# Reading the interface between a minibinder and MraZ

The starting design is a 63-residue, four-helix minibinder set against the bacterial transcriptional regulator MraZ.

Target sequence: MGKNVIIVGECGDNSHNYIMKEEKINISFTGEYYNSLDSKSRLSIPAKFRKALDPINDRTFVLTRGFDKCLLLYPVSEWSKVEEQLSFLSSMKGRHRNFIRSIVRHASYLQYDSQGRVIIPENLCRYAEIEKEIAVIGVIKKIELWSPSILNDFDSDSEDLNEFEDLADEISF

Starting binder: SAAELLYELLEKFPQVDPMLLFEFVQAFSDGFVKAFVRYAKKIIKSLSPEERAEFKEIIKKYQ

Binder helix 1 lies along target F88, L89 and H96. Helix 2 puts M19 and F22 against a hydrophobic surface that includes target F67, V82, F99 and I103. Helices 3 and 4 meet the target's C-terminal stretch, from F154 to F173.

All structures here are predictions, and each replacement's effect is inferred from them rather than measured. Every design is built on, and compared with, the best so far, called the incumbent.

## Helix 3 and the loop before it

The first design, K42H, outperforms the start in silico. The histidine keeps the lysine's contact with target F154, adds a hydrogen bond to its backbone and reaches target S158. These additions plausibly steady this edge of the interface, and H42 is carried forward.

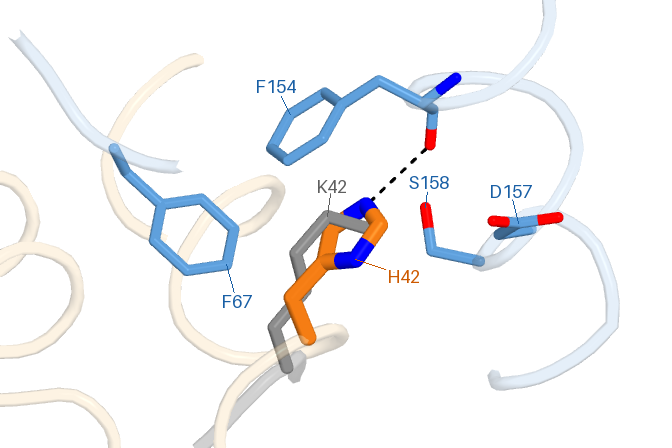
Binder K42H near target F154 and S158, with the old side chain gray, the new one orange and target residues blue. Dashes in these pictures mark polar contacts in a single prediction; the text goes by what most predictions agree on, which may be fewer bonds.

For F32D, the predicted effect is positive. The phenylalanine rests against target V139 and I140, whereas aspartate touches only I140. That local loss does not explain the gain, though a shift in seating might, since binder Y7 picks up target F88 and binder L10 picks up target F99. D32 joins the incumbent.

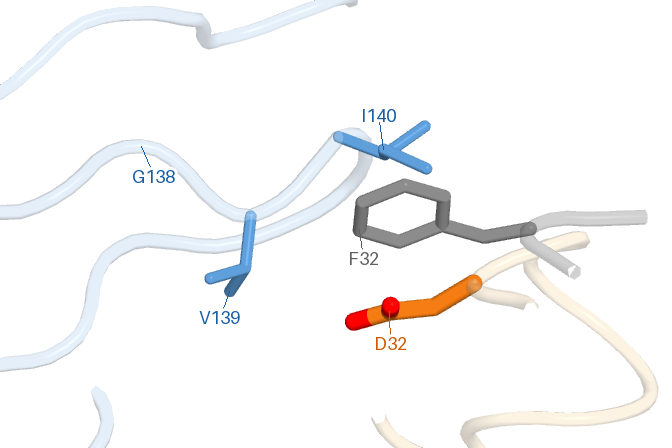
Binder F32D beside target V139 and I140.

V37L ranks about level with the incumbent, which keeps its valine. Valine touches target E165, and the longer leucine also reaches F164 and A168. Touching more of the target does not necessarily improve a design.

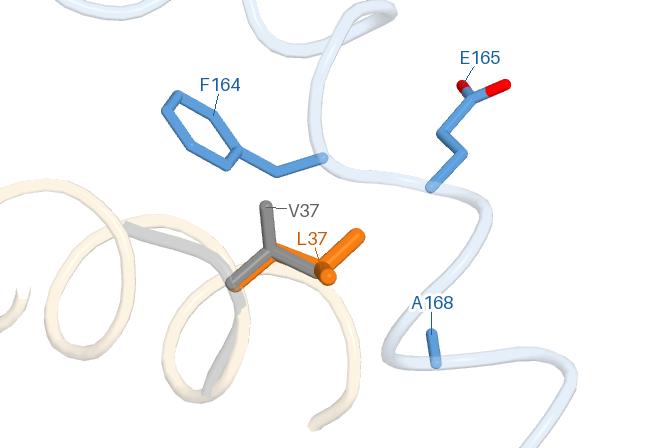
Binder V37L with target F164, E165 and A168.

## The face of helix 2

L20V+S29K+A35G ranks better and becomes the incumbent. Valine preserves leucine's contact with target F67, and binder position 35 has no steady partner before or after. Where serine had no lasting contact, K29 forms a salt bridge with target E78. A positive charge suits this spot, since binder D30 also lies near that acid. The bridge is an attractive explanation, but no replacement here is tested alone.

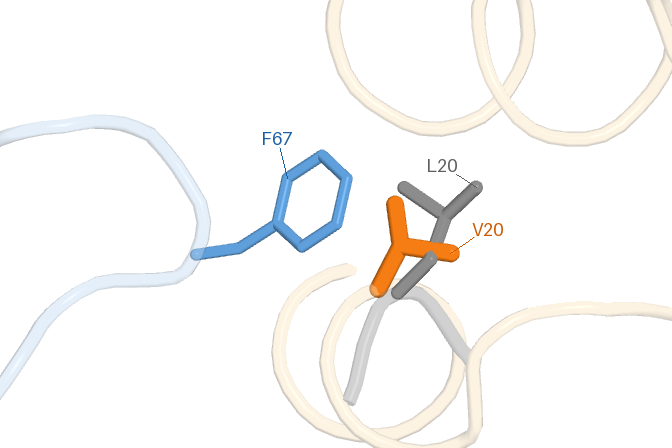
Binder L20V against target F67.

V20Y+E23W+F36Y underperforms by a wide margin in silico. Binder Y20 still meets target F67. Binder W23 gains target L72 but gives up glutamate's hydrogen bond to the F67 backbone. In helix 3, phenylalanine's contacts with target L167, A168 and F173 give way to tyrosine's with I171 alone. The lost bond, the added bulk or a hydroxyl on a nonpolar surface could each contribute.

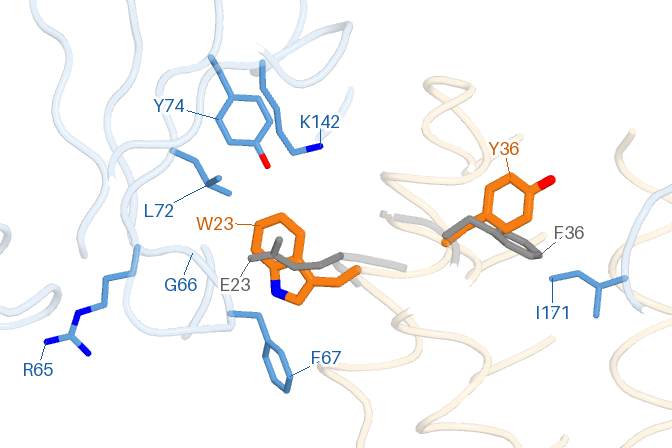
Binder E23W and F36Y with target G66, F67, L72 and I171.

With F22I, the design ranks far worse. Phenylalanine nestles among target V82, F99 and I103, while isoleucine only grazes Q85, L86 and F99. Both side chains are hydrophobic, so this single replacement suggests that shape matters: a short, branched chain cannot fill the space that the ring occupies.

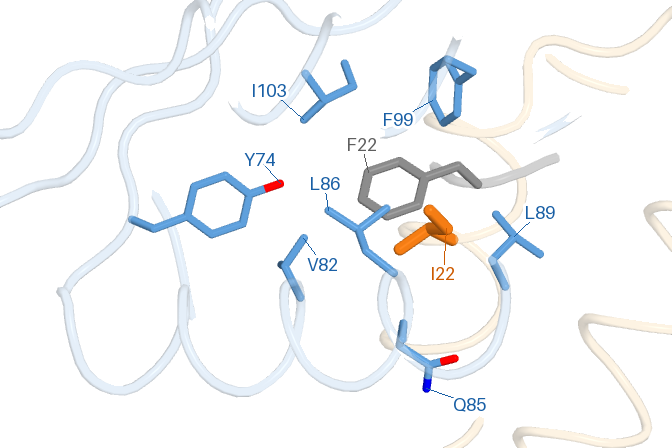
Binder F22I among target V82, Q85, L86, F99 and I103.

## Around the flanking helices

E11T makes no appreciable predicted difference and is not kept. Glutamate forms a salt bridge with target R95 and a hydrogen bond with H96, whereas threonine merely brushes H96. Such polar pairs may contribute little because water competes for both partners.

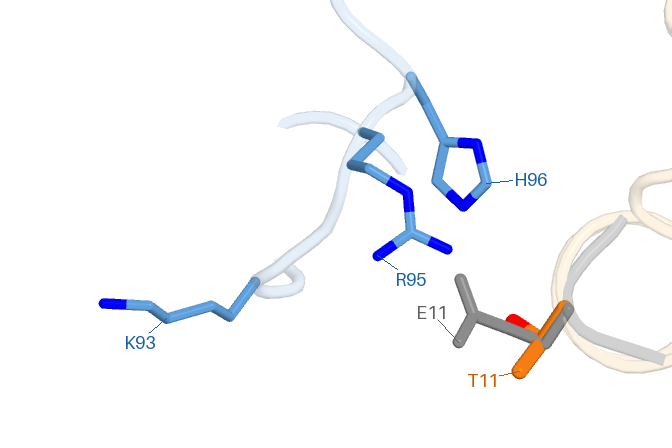
Binder E11T near target R95 and H96.

The predicted effect of A3L+R38Y+F55V is strongly negative. Binder L3 retains target F88 but loses Q85, and V55 still touches target F164. Binder R38 forms salt bridges with target D68 and E144 and leans on F154, while tyrosine engages only E144, through contact and a hydrogen bond. Removing a positive charge between two acids is a likely cost, though the other replacements may share the blame.

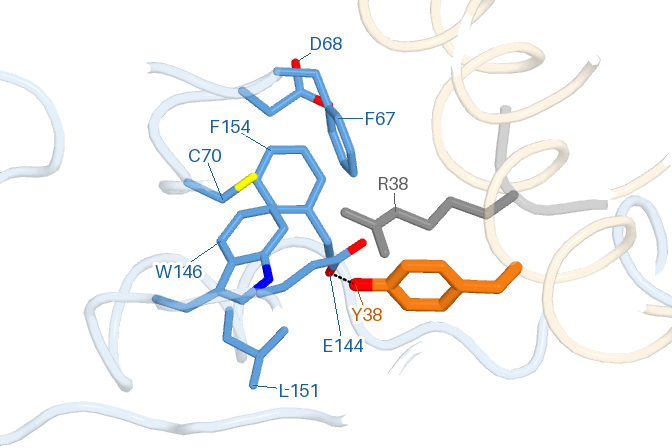
Binder R38Y with target D68, E144 and F154.

Q63D leaves the ranking essentially unchanged, so glutamine stays. Aspartate keeps the contact with target I171 and adds a hydrogen bond to the backbone of S172. A bond between two chain ends, which are often mobile, may be worth little.

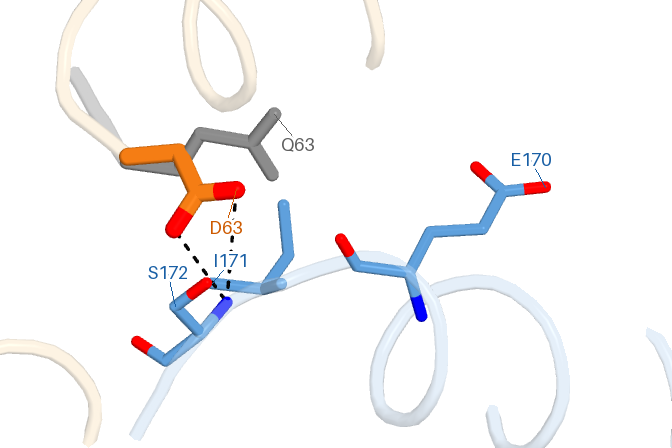
Binder Q63D beside target I171 and S172.

A3G+D32Y+I44S underperforms the incumbent in silico. Glycine loses most of alanine's contact with target Q85 and F88. Tyrosine settles against target V139 and I140, which aspartate only skims in the incumbent, and serine replaces isoleucine against target F164. Glycine's flexibility in a helix or serine's polarity could be responsible, as could returning a ring to position 32, where removing one helped earlier.

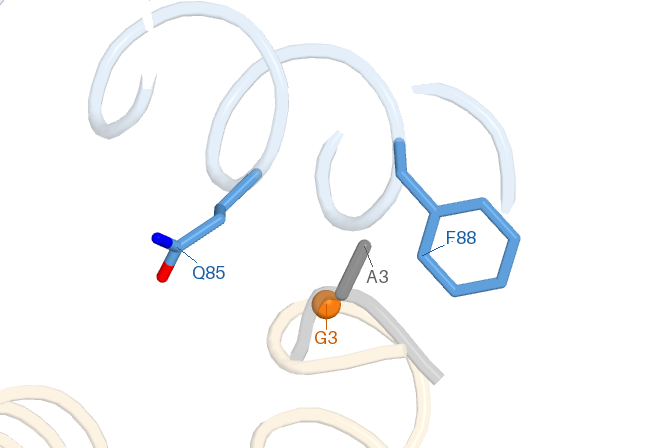
Binder A3G facing target Q85 and F88.

L10M is neutral in silico and is not adopted. Methionine meets the same target residues as leucine, L89, H96 and F99, suggesting that either medium-sized hydrophobic chain serves.

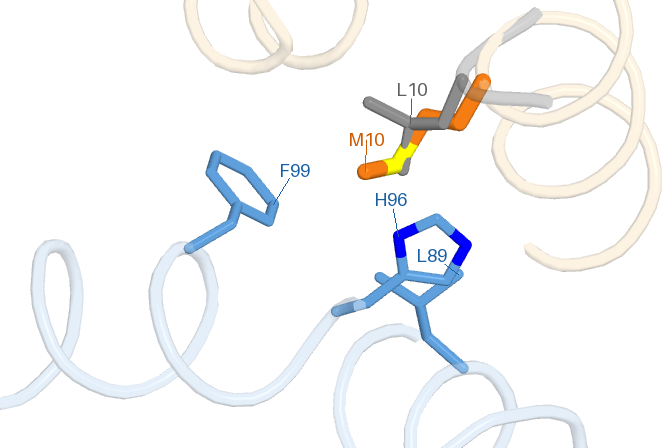
Binder L10M against target L89, H96 and F99.

## Helix 4 and the target's C-terminal stretch

I59V ranks alongside the incumbent without displacing it. Valine, one carbon smaller, scarcely reaches target I171, on which isoleucine rests. Close contact here appears dispensable.

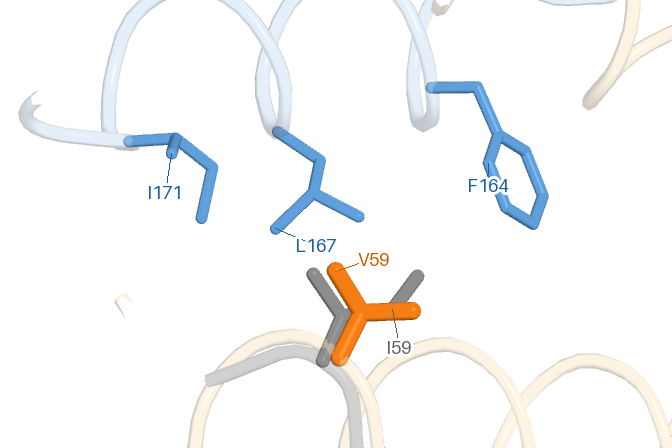
Binder I59V near target L167 and I171.

For K56H, the predicted effect is negligible, and lysine remains. Histidine keeps target L167 but loses the contact with F164 and the salt bridge to E163. As at binder position 11, a modelled charge pair disappears at no evident cost.

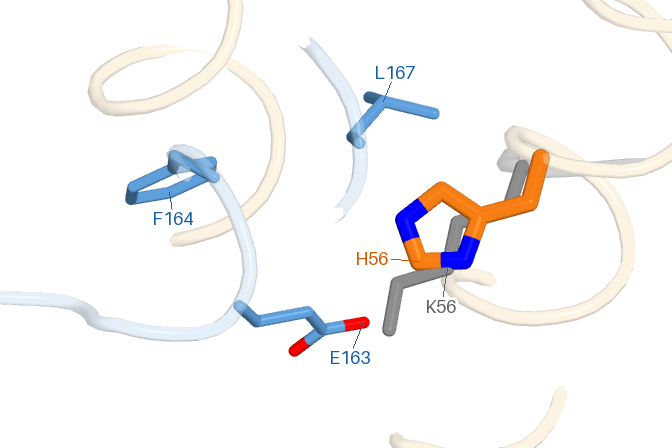
Binder K56H with target E163, F164 and L167.

## Polar contacts on helices 1 and 2

D30E ranks worse than the incumbent. Either acid touches target K141, pairs with K142 and sits near the like charge of E78. However, the neighbouring bridge from binder K29 to target E78 disappears, as does binder L10's contact with target F99. The extra methylene may disturb a closely fitted cluster of charges.

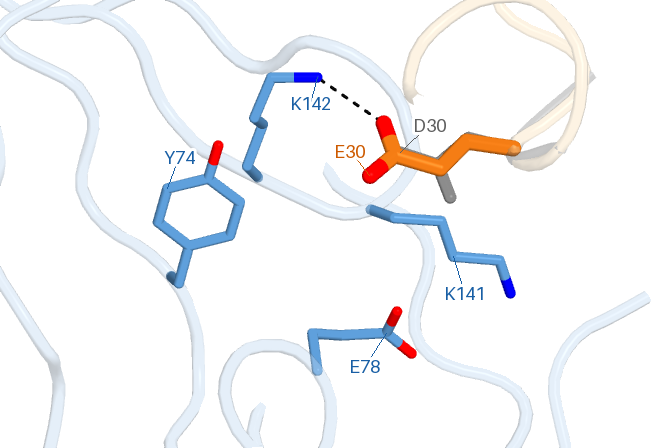
Binder D30E among target E78, K141 and K142.

E11N performs about as well as the incumbent in silico and is set aside. Asparagine retains the hydrogen bond to target H96 without the salt bridge to R95. Together with the threonine design, this suggests that position 11 does not need a charge.

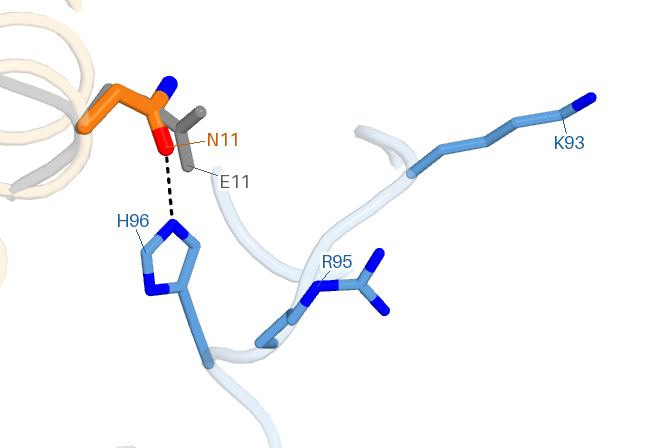
Binder E11N beside target R95 and H96.

D30Q has a negative predicted effect. Glutamine still touches target K141 and removes the repulsion with E78, but the salt bridge to K142 becomes a hydrogen bond. Binder K29 again loses target E78, and binder L10 again loses target F99. Since the charged and neutral replacements both rank worse, their shared extra length is a likelier cause than charge alone.

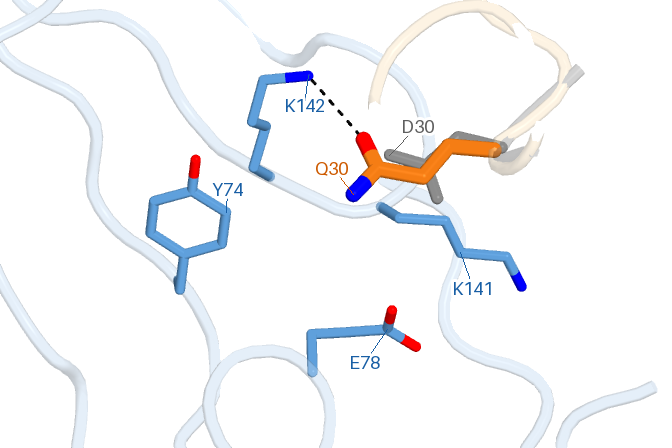
Binder D30Q among target E78, K141 and K142.

L6M+P18T+E23F underperforms in silico. Methionine keeps leucine's contact with target L89. Threonine stays against target F99, as proline does, and adds a hydrogen bond to H96. Phenylalanine meets target F67, L72 and I103 but cannot make glutamate's bond to the F67 backbone. Meanwhile, binder A3, E4 and Y7 lose target Q85, F88 and L89, respectively. Both designs with a ring at position 23 fall behind, although neither isolates that change.

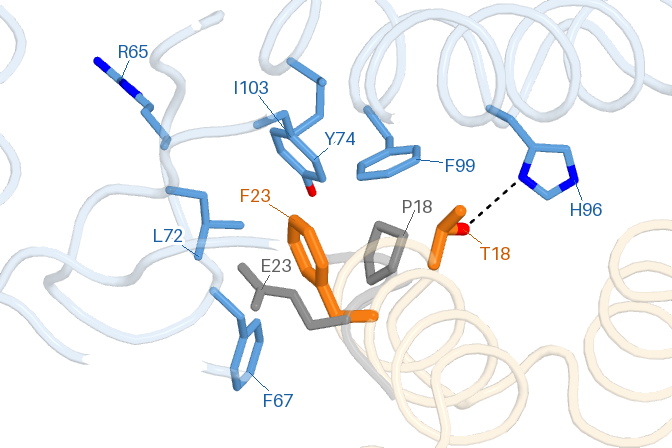
Binder E23F and P18T with target F67, L72, H96, F99 and I103.

## The whole interface

The best design carries L20V+S29K+F32D+A35G+K42H. It ranks far better than the start, and its interface is predicted with confidence.

Final binder: SAAELLYELLEKFPQVDPMVLFEFVQAFKDGDVKGFVRYAKHIIKSLSPEERAEFKEIIKKYQ

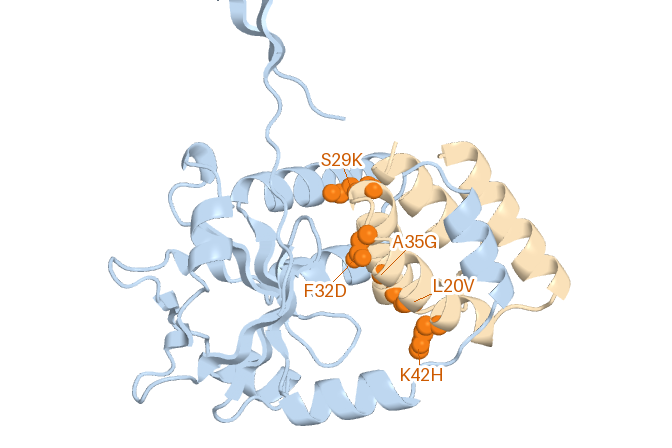
The final complex, with the target pale blue, the binder pale orange and side chains that differ from the start as orange spheres.

Against MraZ, the predictions favor a hydrophobic centre bordered by well-placed charges. The clearest preference is for a phenylalanine-sized ring at binder position 22, against target V82, F99 and I103. Binder L6, Y7, L10 and M19 extend that surface, while F36, I44 and F55 cover the target's C-terminal stretch, though their individual contributions are not established.

Among polar positions, the predictions favor a short acid at binder position 30 facing target K142, aspartate over phenylalanine at 32, and histidine over lysine at 42. Evidence from combined replacements also supports binder K29 opposite target E78, binder R38 between target D68 and E144, and binder E23 at the backbone of target F67.

Binder positions 10, 11, 37, 56, 59 and 63 tolerate the replacements tried, without gain. The changes to avoid are shrinking the ring at 22 and lengthening the side chain at 30, along with, less certainly, placing aromatics at 23 or removing the positive charge at 38.